Biochemist: The target is a bacterial SinR family protein: MAVYIISYDLNKQKNYPALYDAIKSAGTNWCHPMDSTWLVVSSATSSVIRDHIARAMDKDDSLLVCKVAKGDSAWRGLSQQVSDWLKANL
The starting nanobody, numbered sequentially along its chain, is: EVQLVESGGGLVQAGESLRLSCAASGSTSRIRLVGWYRQPPGKQREGVAAIDSDGKTNYAESVKGRFAISKANAKNTVYLQMNSLRPEDTAVYYCKVWSDVPDYWGQGTQVTVSS

Co-folded model of the target and the binder:
Amino acid sequence: MAVYIISYDLNKQKNYPALYDAIKSAGTNWCHPMDSTWLVVSSATSSVIRDHIARAMDKDDSLLVCKVAKGDSAWRGLSQQVSDWLKANL
Amino acid sequence: EVQLVESGGGLVQAGESLRLSCAASGSTSRIRLVGWYRQPPGKQREGVAAIDSDGKTNYAESVKGRFAISKANAKNTVYLQMNSLRPEDTAVYYCKVWSDVPDYWGQGTQVTVSS
């Protein structure tokens, strides 16, 4: 299991429930700390995760999926719930 | 935590209207999206409508033009105006909050539309 950071830009009005469901189902655990940034825990590769999420996006939308190295992360201005999630998974 | 209180369900005749309310309290700054799902008798829960923090809305095809989702930010309350109700709209309606982590569900409110 690895942690992936996911970031996107949407160019048109979007079906956000469908996009959010796709992101969450790309992994077994998730966190949505900022409007267009998610973290997911997944056994899949970045390309598999990208393709899965892209089904809920338009062709002109942007998507980035990167594997996160554990043990070196820092944050500020996030909720206590997000902070607890990050401590548990990063 | 986020707590959700739903209201406005009931029994109505086909063609009538109802307005559902979902009042959120607690850690409401964590909310990304609020919406409504419904579970018809003997069927799986399905999405109905959603509204984000910017007021952008999304609707299931079956309710477009009849239902309207809106919000009152000062009250942390989201409304679902349901017009031209049909018997197939009969369901338990659930408020859902997508937060940063986790998601939250309301207890559900029954809407029954008789012919």

Structural biologist: Every structure and binding effect discussed here is computed, not measured.

Biochemist: Take R to L at position 30, K to L at 56 and S to V at 99. Does the nanobody lose or gain affinity?

Structural biologist: It loses a great deal of predicted affinity, and no reliable pose emerges. In CDR1, R30 lies against the target's S79 and hydrogen-bonds to Q81, which leucine's side chain cannot do. K56 and S99 only graze the target, but the three effects cannot be separated.

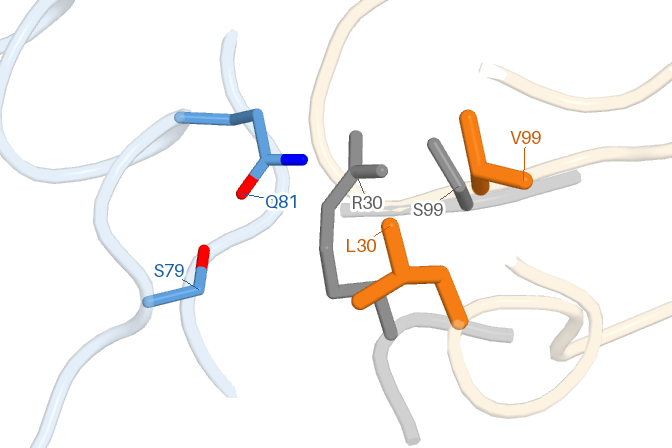
R to L at 30 and S to V at 99, with target S79 and Q81; old side chains are gray, new ones orange and target residues blue. The close-ups each come from a single predicted structure, whose polar contacts are dashed; only those that persist from model to model count as bonds in the text.

Biochemist: Consider R to N at position 32, V to F at 101 and P to G at 102. Do they raise, lower or preserve binding?

Structural biologist: They lower predicted binding sharply, leaving the pose uncertain. R32 hydrogen-bonds to the target backbone at H32 and P33, while V101 in CDR3 nestles against C31, Q81, V82 and W85. Asparagine may be too short, phenylalanine too bulky or glycine too flexible.

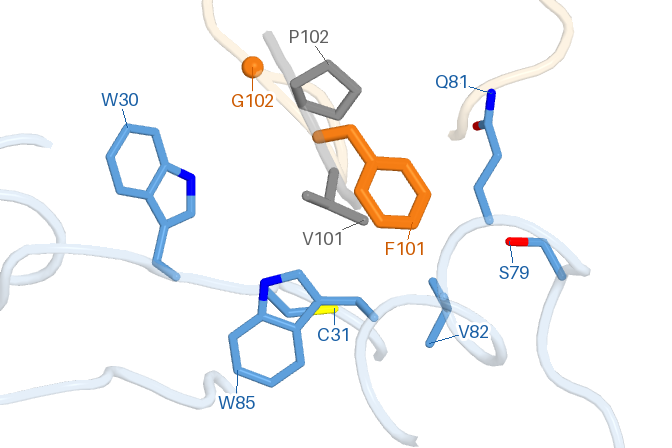
V to F at 101 and P to G at 102, with target W30, C31, V82 and W85.

Biochemist: Does N to D at position 58 strengthen the binder's hold?

Structural biologist: No, predicted binding stays roughly level. N58 in CDR2 rests on the target's N15, whereas aspartate only brushes K14 through P17. The starting design remains the running best.

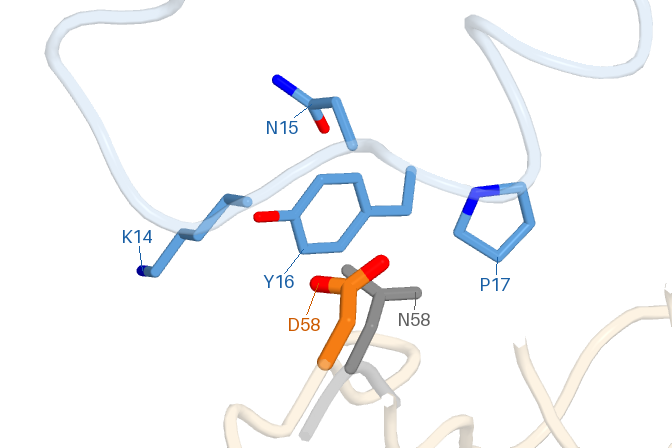
N to D at 58, with target K14 through P17.

Biochemist: Does D to E at position 52 lose or gain affinity?

Structural biologist: It loses predicted affinity. The longer side chain packs against the target's Y16, which aspartate hardly reaches, so the contacts do not explain the loss.

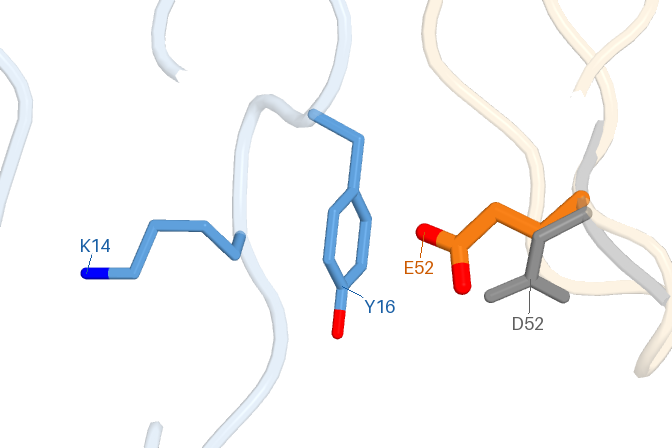
D to E at 52, with target K14 and Y16.

Biochemist: Consider D to E at position 52 together with K to D at 56 and P to A at 102. What happens to binding?

Structural biologist: Predicted binding rises, and this becomes the running best. K56 merely skims the target's Q13, but D56 hydrogen-bonds to that backbone and to Y16, and packs against K12 and Y16. E52 also meets Y16, although it and the binder's D54 now lie near the target's like-charged D35. Position 102 still just grazes W30. The new hydrogen bonds may help, but the gain belongs to the combination.

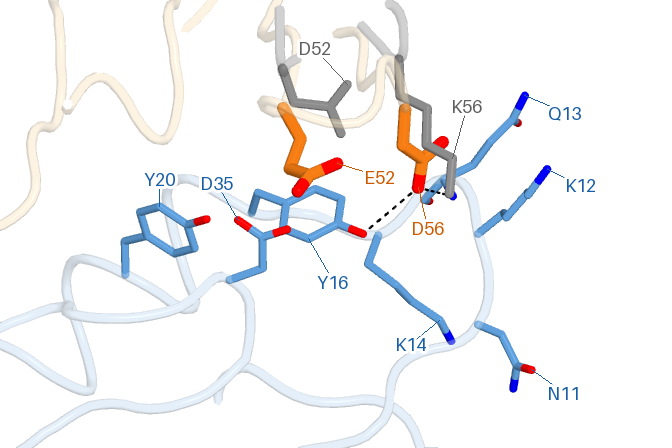
K to D at 56 and D to E at 52, with target K12, Q13, Y16 and D35.

Biochemist: Does A to P at position 50 strengthen binding?

Structural biologist: No, the prediction hardly moves. Both small nonpolar residues sit against the target's P17. Elsewhere, the binder's D54 moves away from target D35 and D56 stops packing on Y16, perhaps offsetting each other.

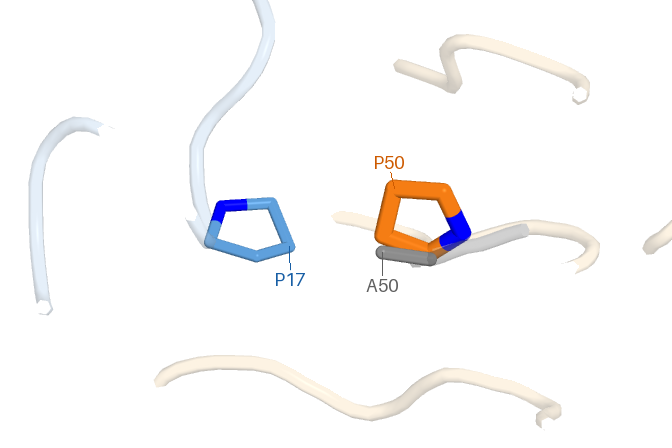
A to P at 50, with target P17.

Biochemist: Does D to E at position 103 lose or gain affinity?

Structural biologist: Neither, by prediction. Both acids form a salt bridge with the target's K24 and lean on W30. Glutamate adds packing against K24 but also approaches the target's negative D21.

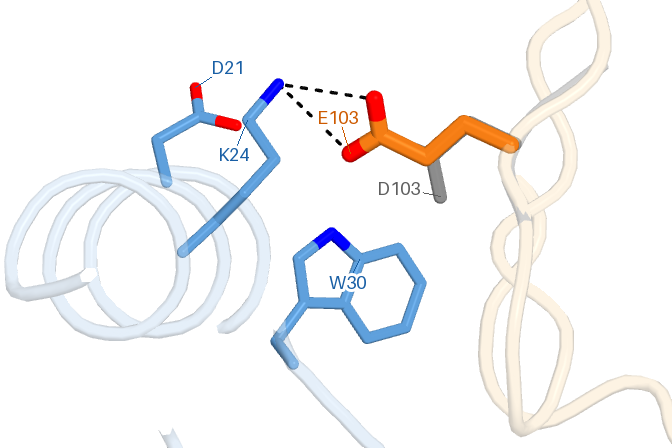
D to E at 103, with target D21, K24 and W30.

Biochemist: Consider N to Q at position 58, D to L at 100 and D to S at 103. How does binding respond?

Structural biologist: Predicted binding falls steeply. Q58 gains a hydrogen bond to the backbone of target Y16. L100 keeps the backbone pairing with H32 but loses aspartate's hydrogen bond to S79, and S103 trades the K24 salt bridge for a hydrogen bond. Losing these acids plausibly hurts, though neither change is isolated.

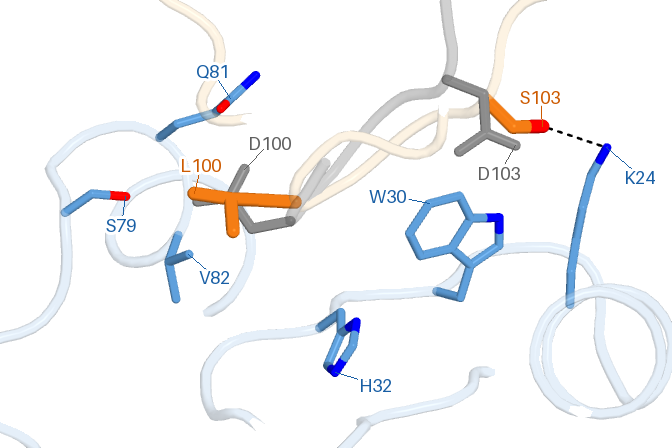
D to L at 100 and D to S at 103, with target K24, H32 and S79.

Biochemist: Does D to P at position 103 strengthen the hold?

Structural biologist: No, predicted binding gets much weaker, with no dependable pose. Proline cannot pair with the target's K24 and may distort CDR3. Since glutamate is tolerated, the negative charge probably matters.

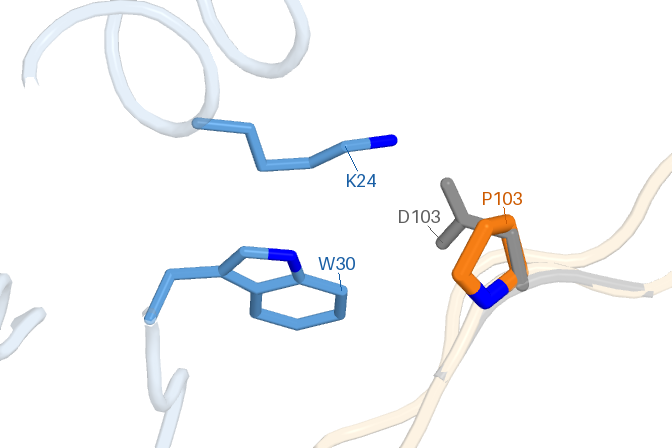
D to P at 103, overlaid on the earlier pose, with target K24 and W30.

Biochemist: Does R to I at position 32 lose or gain affinity?

Structural biologist: It loses heavily in the prediction, and its placement becomes uncertain. In the running best, R32 hydrogen-bonds to the target backbone at H32 and P33, packs against H32 and M34, and forms a salt bridge with D35. Isoleucine lacks the reach, charge and hydrogen-bond donors for that role.

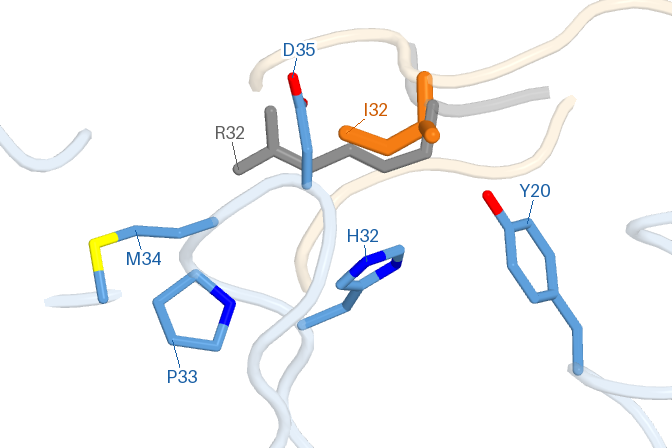
R to I at 32, with target H32 through D35.

Biochemist: Consider N to G at position 58. Does it raise, lower or preserve binding?

Structural biologist: It preserves predicted binding. Glycine gives up the packing against target N15 and only skims K14, suggesting that this side chain contributes little.

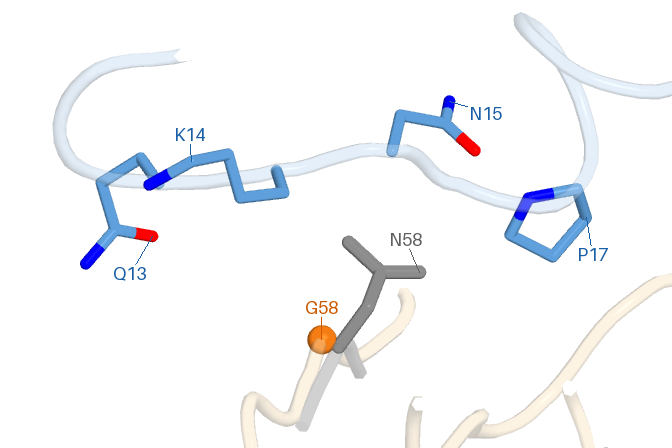
N to G at 58, with target K14 and N15.

Biochemist: Does D to N at position 54 strengthen binding?

Structural biologist: Yes, predicted binding strengthens, giving a new running best. D54 sits near the target's D35, so a neutral amide of similar size probably relieves repulsion. N54 itself only brushes Y16, but the binder's R32 now packs against target Y20, and E52 hydrogen-bonds to that tyrosine.

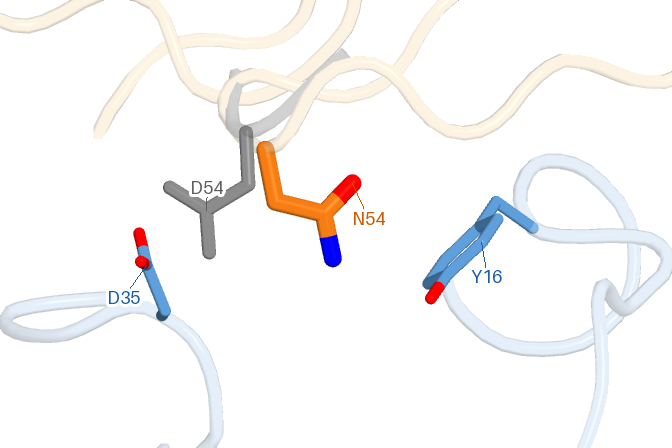
D to N at 54, with target Y16 and D35.

Biochemist: On this running best, does N to D at position 58 lose or gain affinity?

Structural biologist: Neither is predicted. Aspartate rests on the target's N15 just as asparagine does, and the added charge seems to matter little.

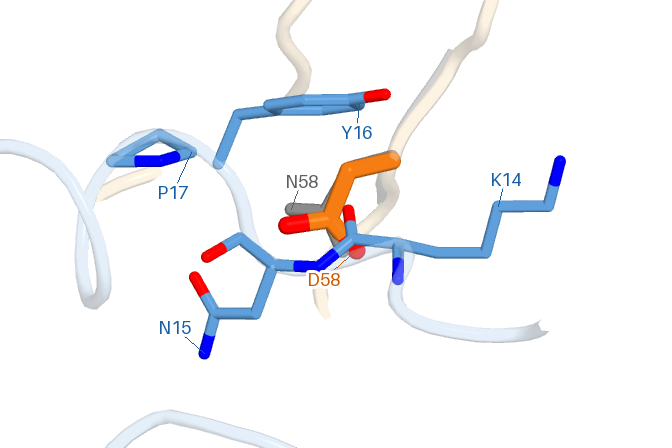
N to D at 58, with target K14 through P17.

Biochemist: Consider R to I at position 32 on this background. What does binding do?

Structural biologist: Predicted binding again drops sharply, without a credible pose. Here R32 packs against target Y20 and H32 and bonds to the H32 and P33 backbone, with no salt bridge. That suggests its value goes beyond pairing with D35.

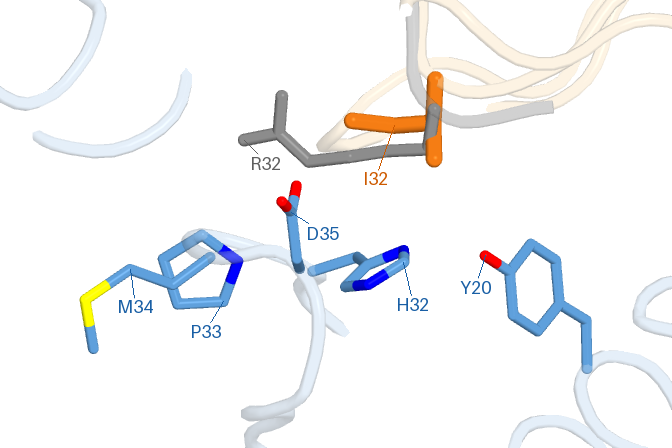
R to I at 32, with target Y20, H32, P33 and D35.

Biochemist: Does D to Y at position 56 strengthen the hold?

Structural biologist: No, predicted binding stays about where it is. Tyrosine packs against the target's Q13 and Y16 but forfeits aspartate's hydrogen bond to Y16, while the binder's E52 loses its bond to Y20. Added packing may compensate, and D56 stays.

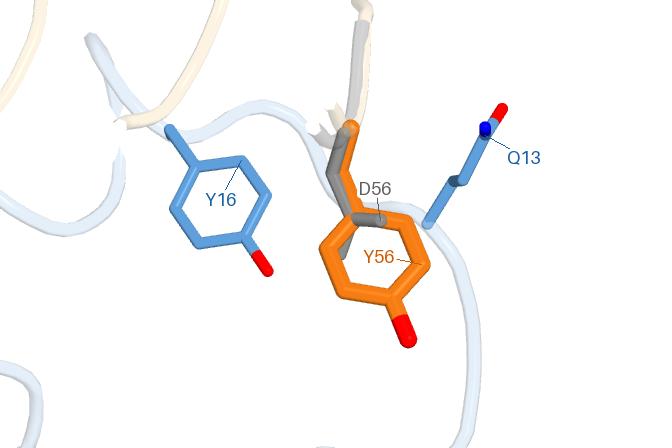
D to Y at 56, with target Q13 and Y16.

Biochemist: Does S to T at position 99 lose or gain affinity?

Structural biologist: It gains predicted affinity and becomes the running best. Both residues scarcely reach the target's W30 and H32, so contacts offer no explanation. Threonine's branched side chain might steady CDR3.

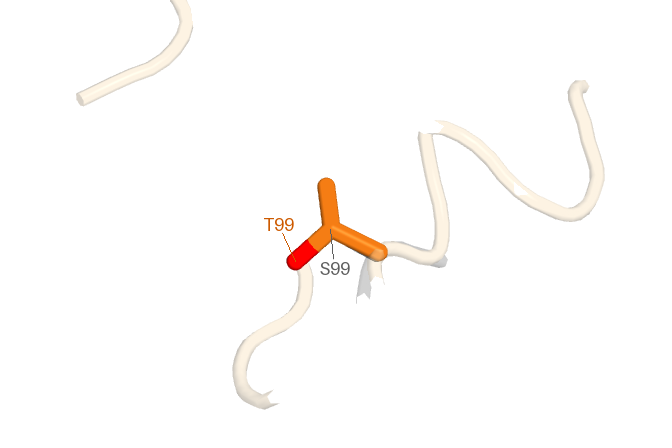
S to T at 99, with no target residue close enough to draw.

Biochemist: Consider R to L at position 32, L to Y at 33 and E to D at 52. How does binding change?

Structural biologist: Predicted binding falls a long way, and no trustworthy pose remains. Leucine cannot supply R32's hydrogen bonds, which fits the earlier losses there. Tyrosine may also crowd L33's site against target Y16, P17 and Y20, and aspartate may fall short of Y20. Their individual effects are unknown.

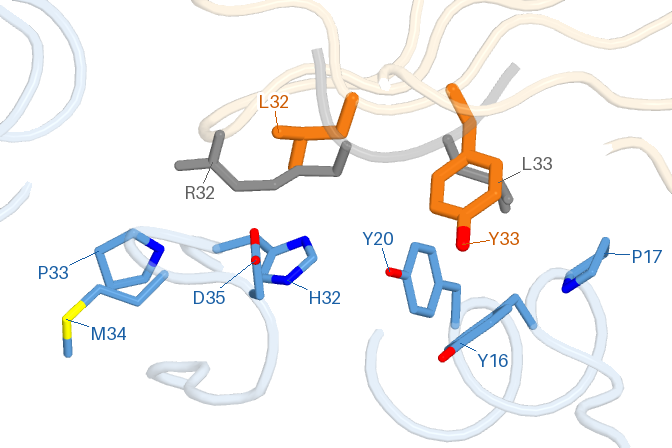
L to Y at 33 and R to L at 32, with target Y16, P17, Y20 and H32.

Biochemist: Do R to K at position 30, D to W at 100 and D to N at 103 strengthen binding?

Structural biologist: No, predicted binding is far weaker and the pose unresolved. Lysine may miss R30's hydrogen bond to target Q81, tryptophan puts a bulky ring where D100 bonds to S79, and asparagine cannot form the K24 salt bridge. Any of them could contribute.

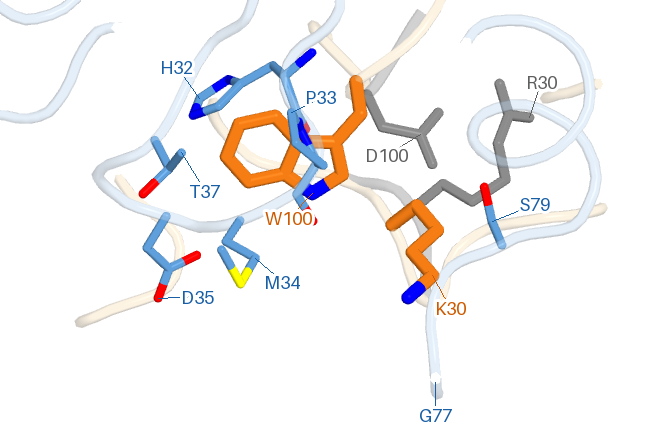
D to W at 100 and R to K at 30, overlaid on the earlier pose, with target H32, P33 and S79.

Biochemist: Which design is best overall, and what does this target want?

Structural biologist: The best carries E52, N54, D56, T99 and A102. It is predicted to bind far better than the start, with moderate confidence in its interface: EVQLVESGGGLVQAGESLRLSCAASGSTSRIRLVGWYRQPPGKQREGVAAIESNGDTNYAESVKGRFAISKANAKNTVYLQMNSLRPEDTAVYYCKVWTDVADYWGQGTQVTVSS

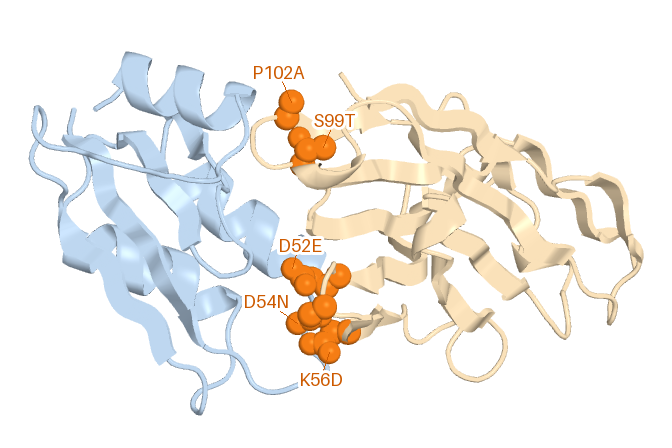
The final complex, with the target pale blue, the binder pale orange and changed side chains as orange spheres.

Structural biologist: The predictions favor arginine at binder position 32, bonding to the target backbone at H32 and P33, and an acid at 103, facing K24. They favor neutral asparagine over aspartate at 54, near target D35, and threonine over serine at 99. Target Y16 accepts aspartate or tyrosine at 56, while E52 appears in an improvement only alongside other substitutions. Position 50 takes alanine or proline, and 58 is permissive.

The modelled interface also rests on nonpolar L33 and W98 against target P17 and Y20, V101 against V82, and hydrogen bonds from R30 to Q81 and D100 to S79. These are changed only in groups or, for W98, never, so their requirements are less certain. Above all, the predictions argue against replacing R32 with a shorter, uncharged side chain or removing the negative charge at 103.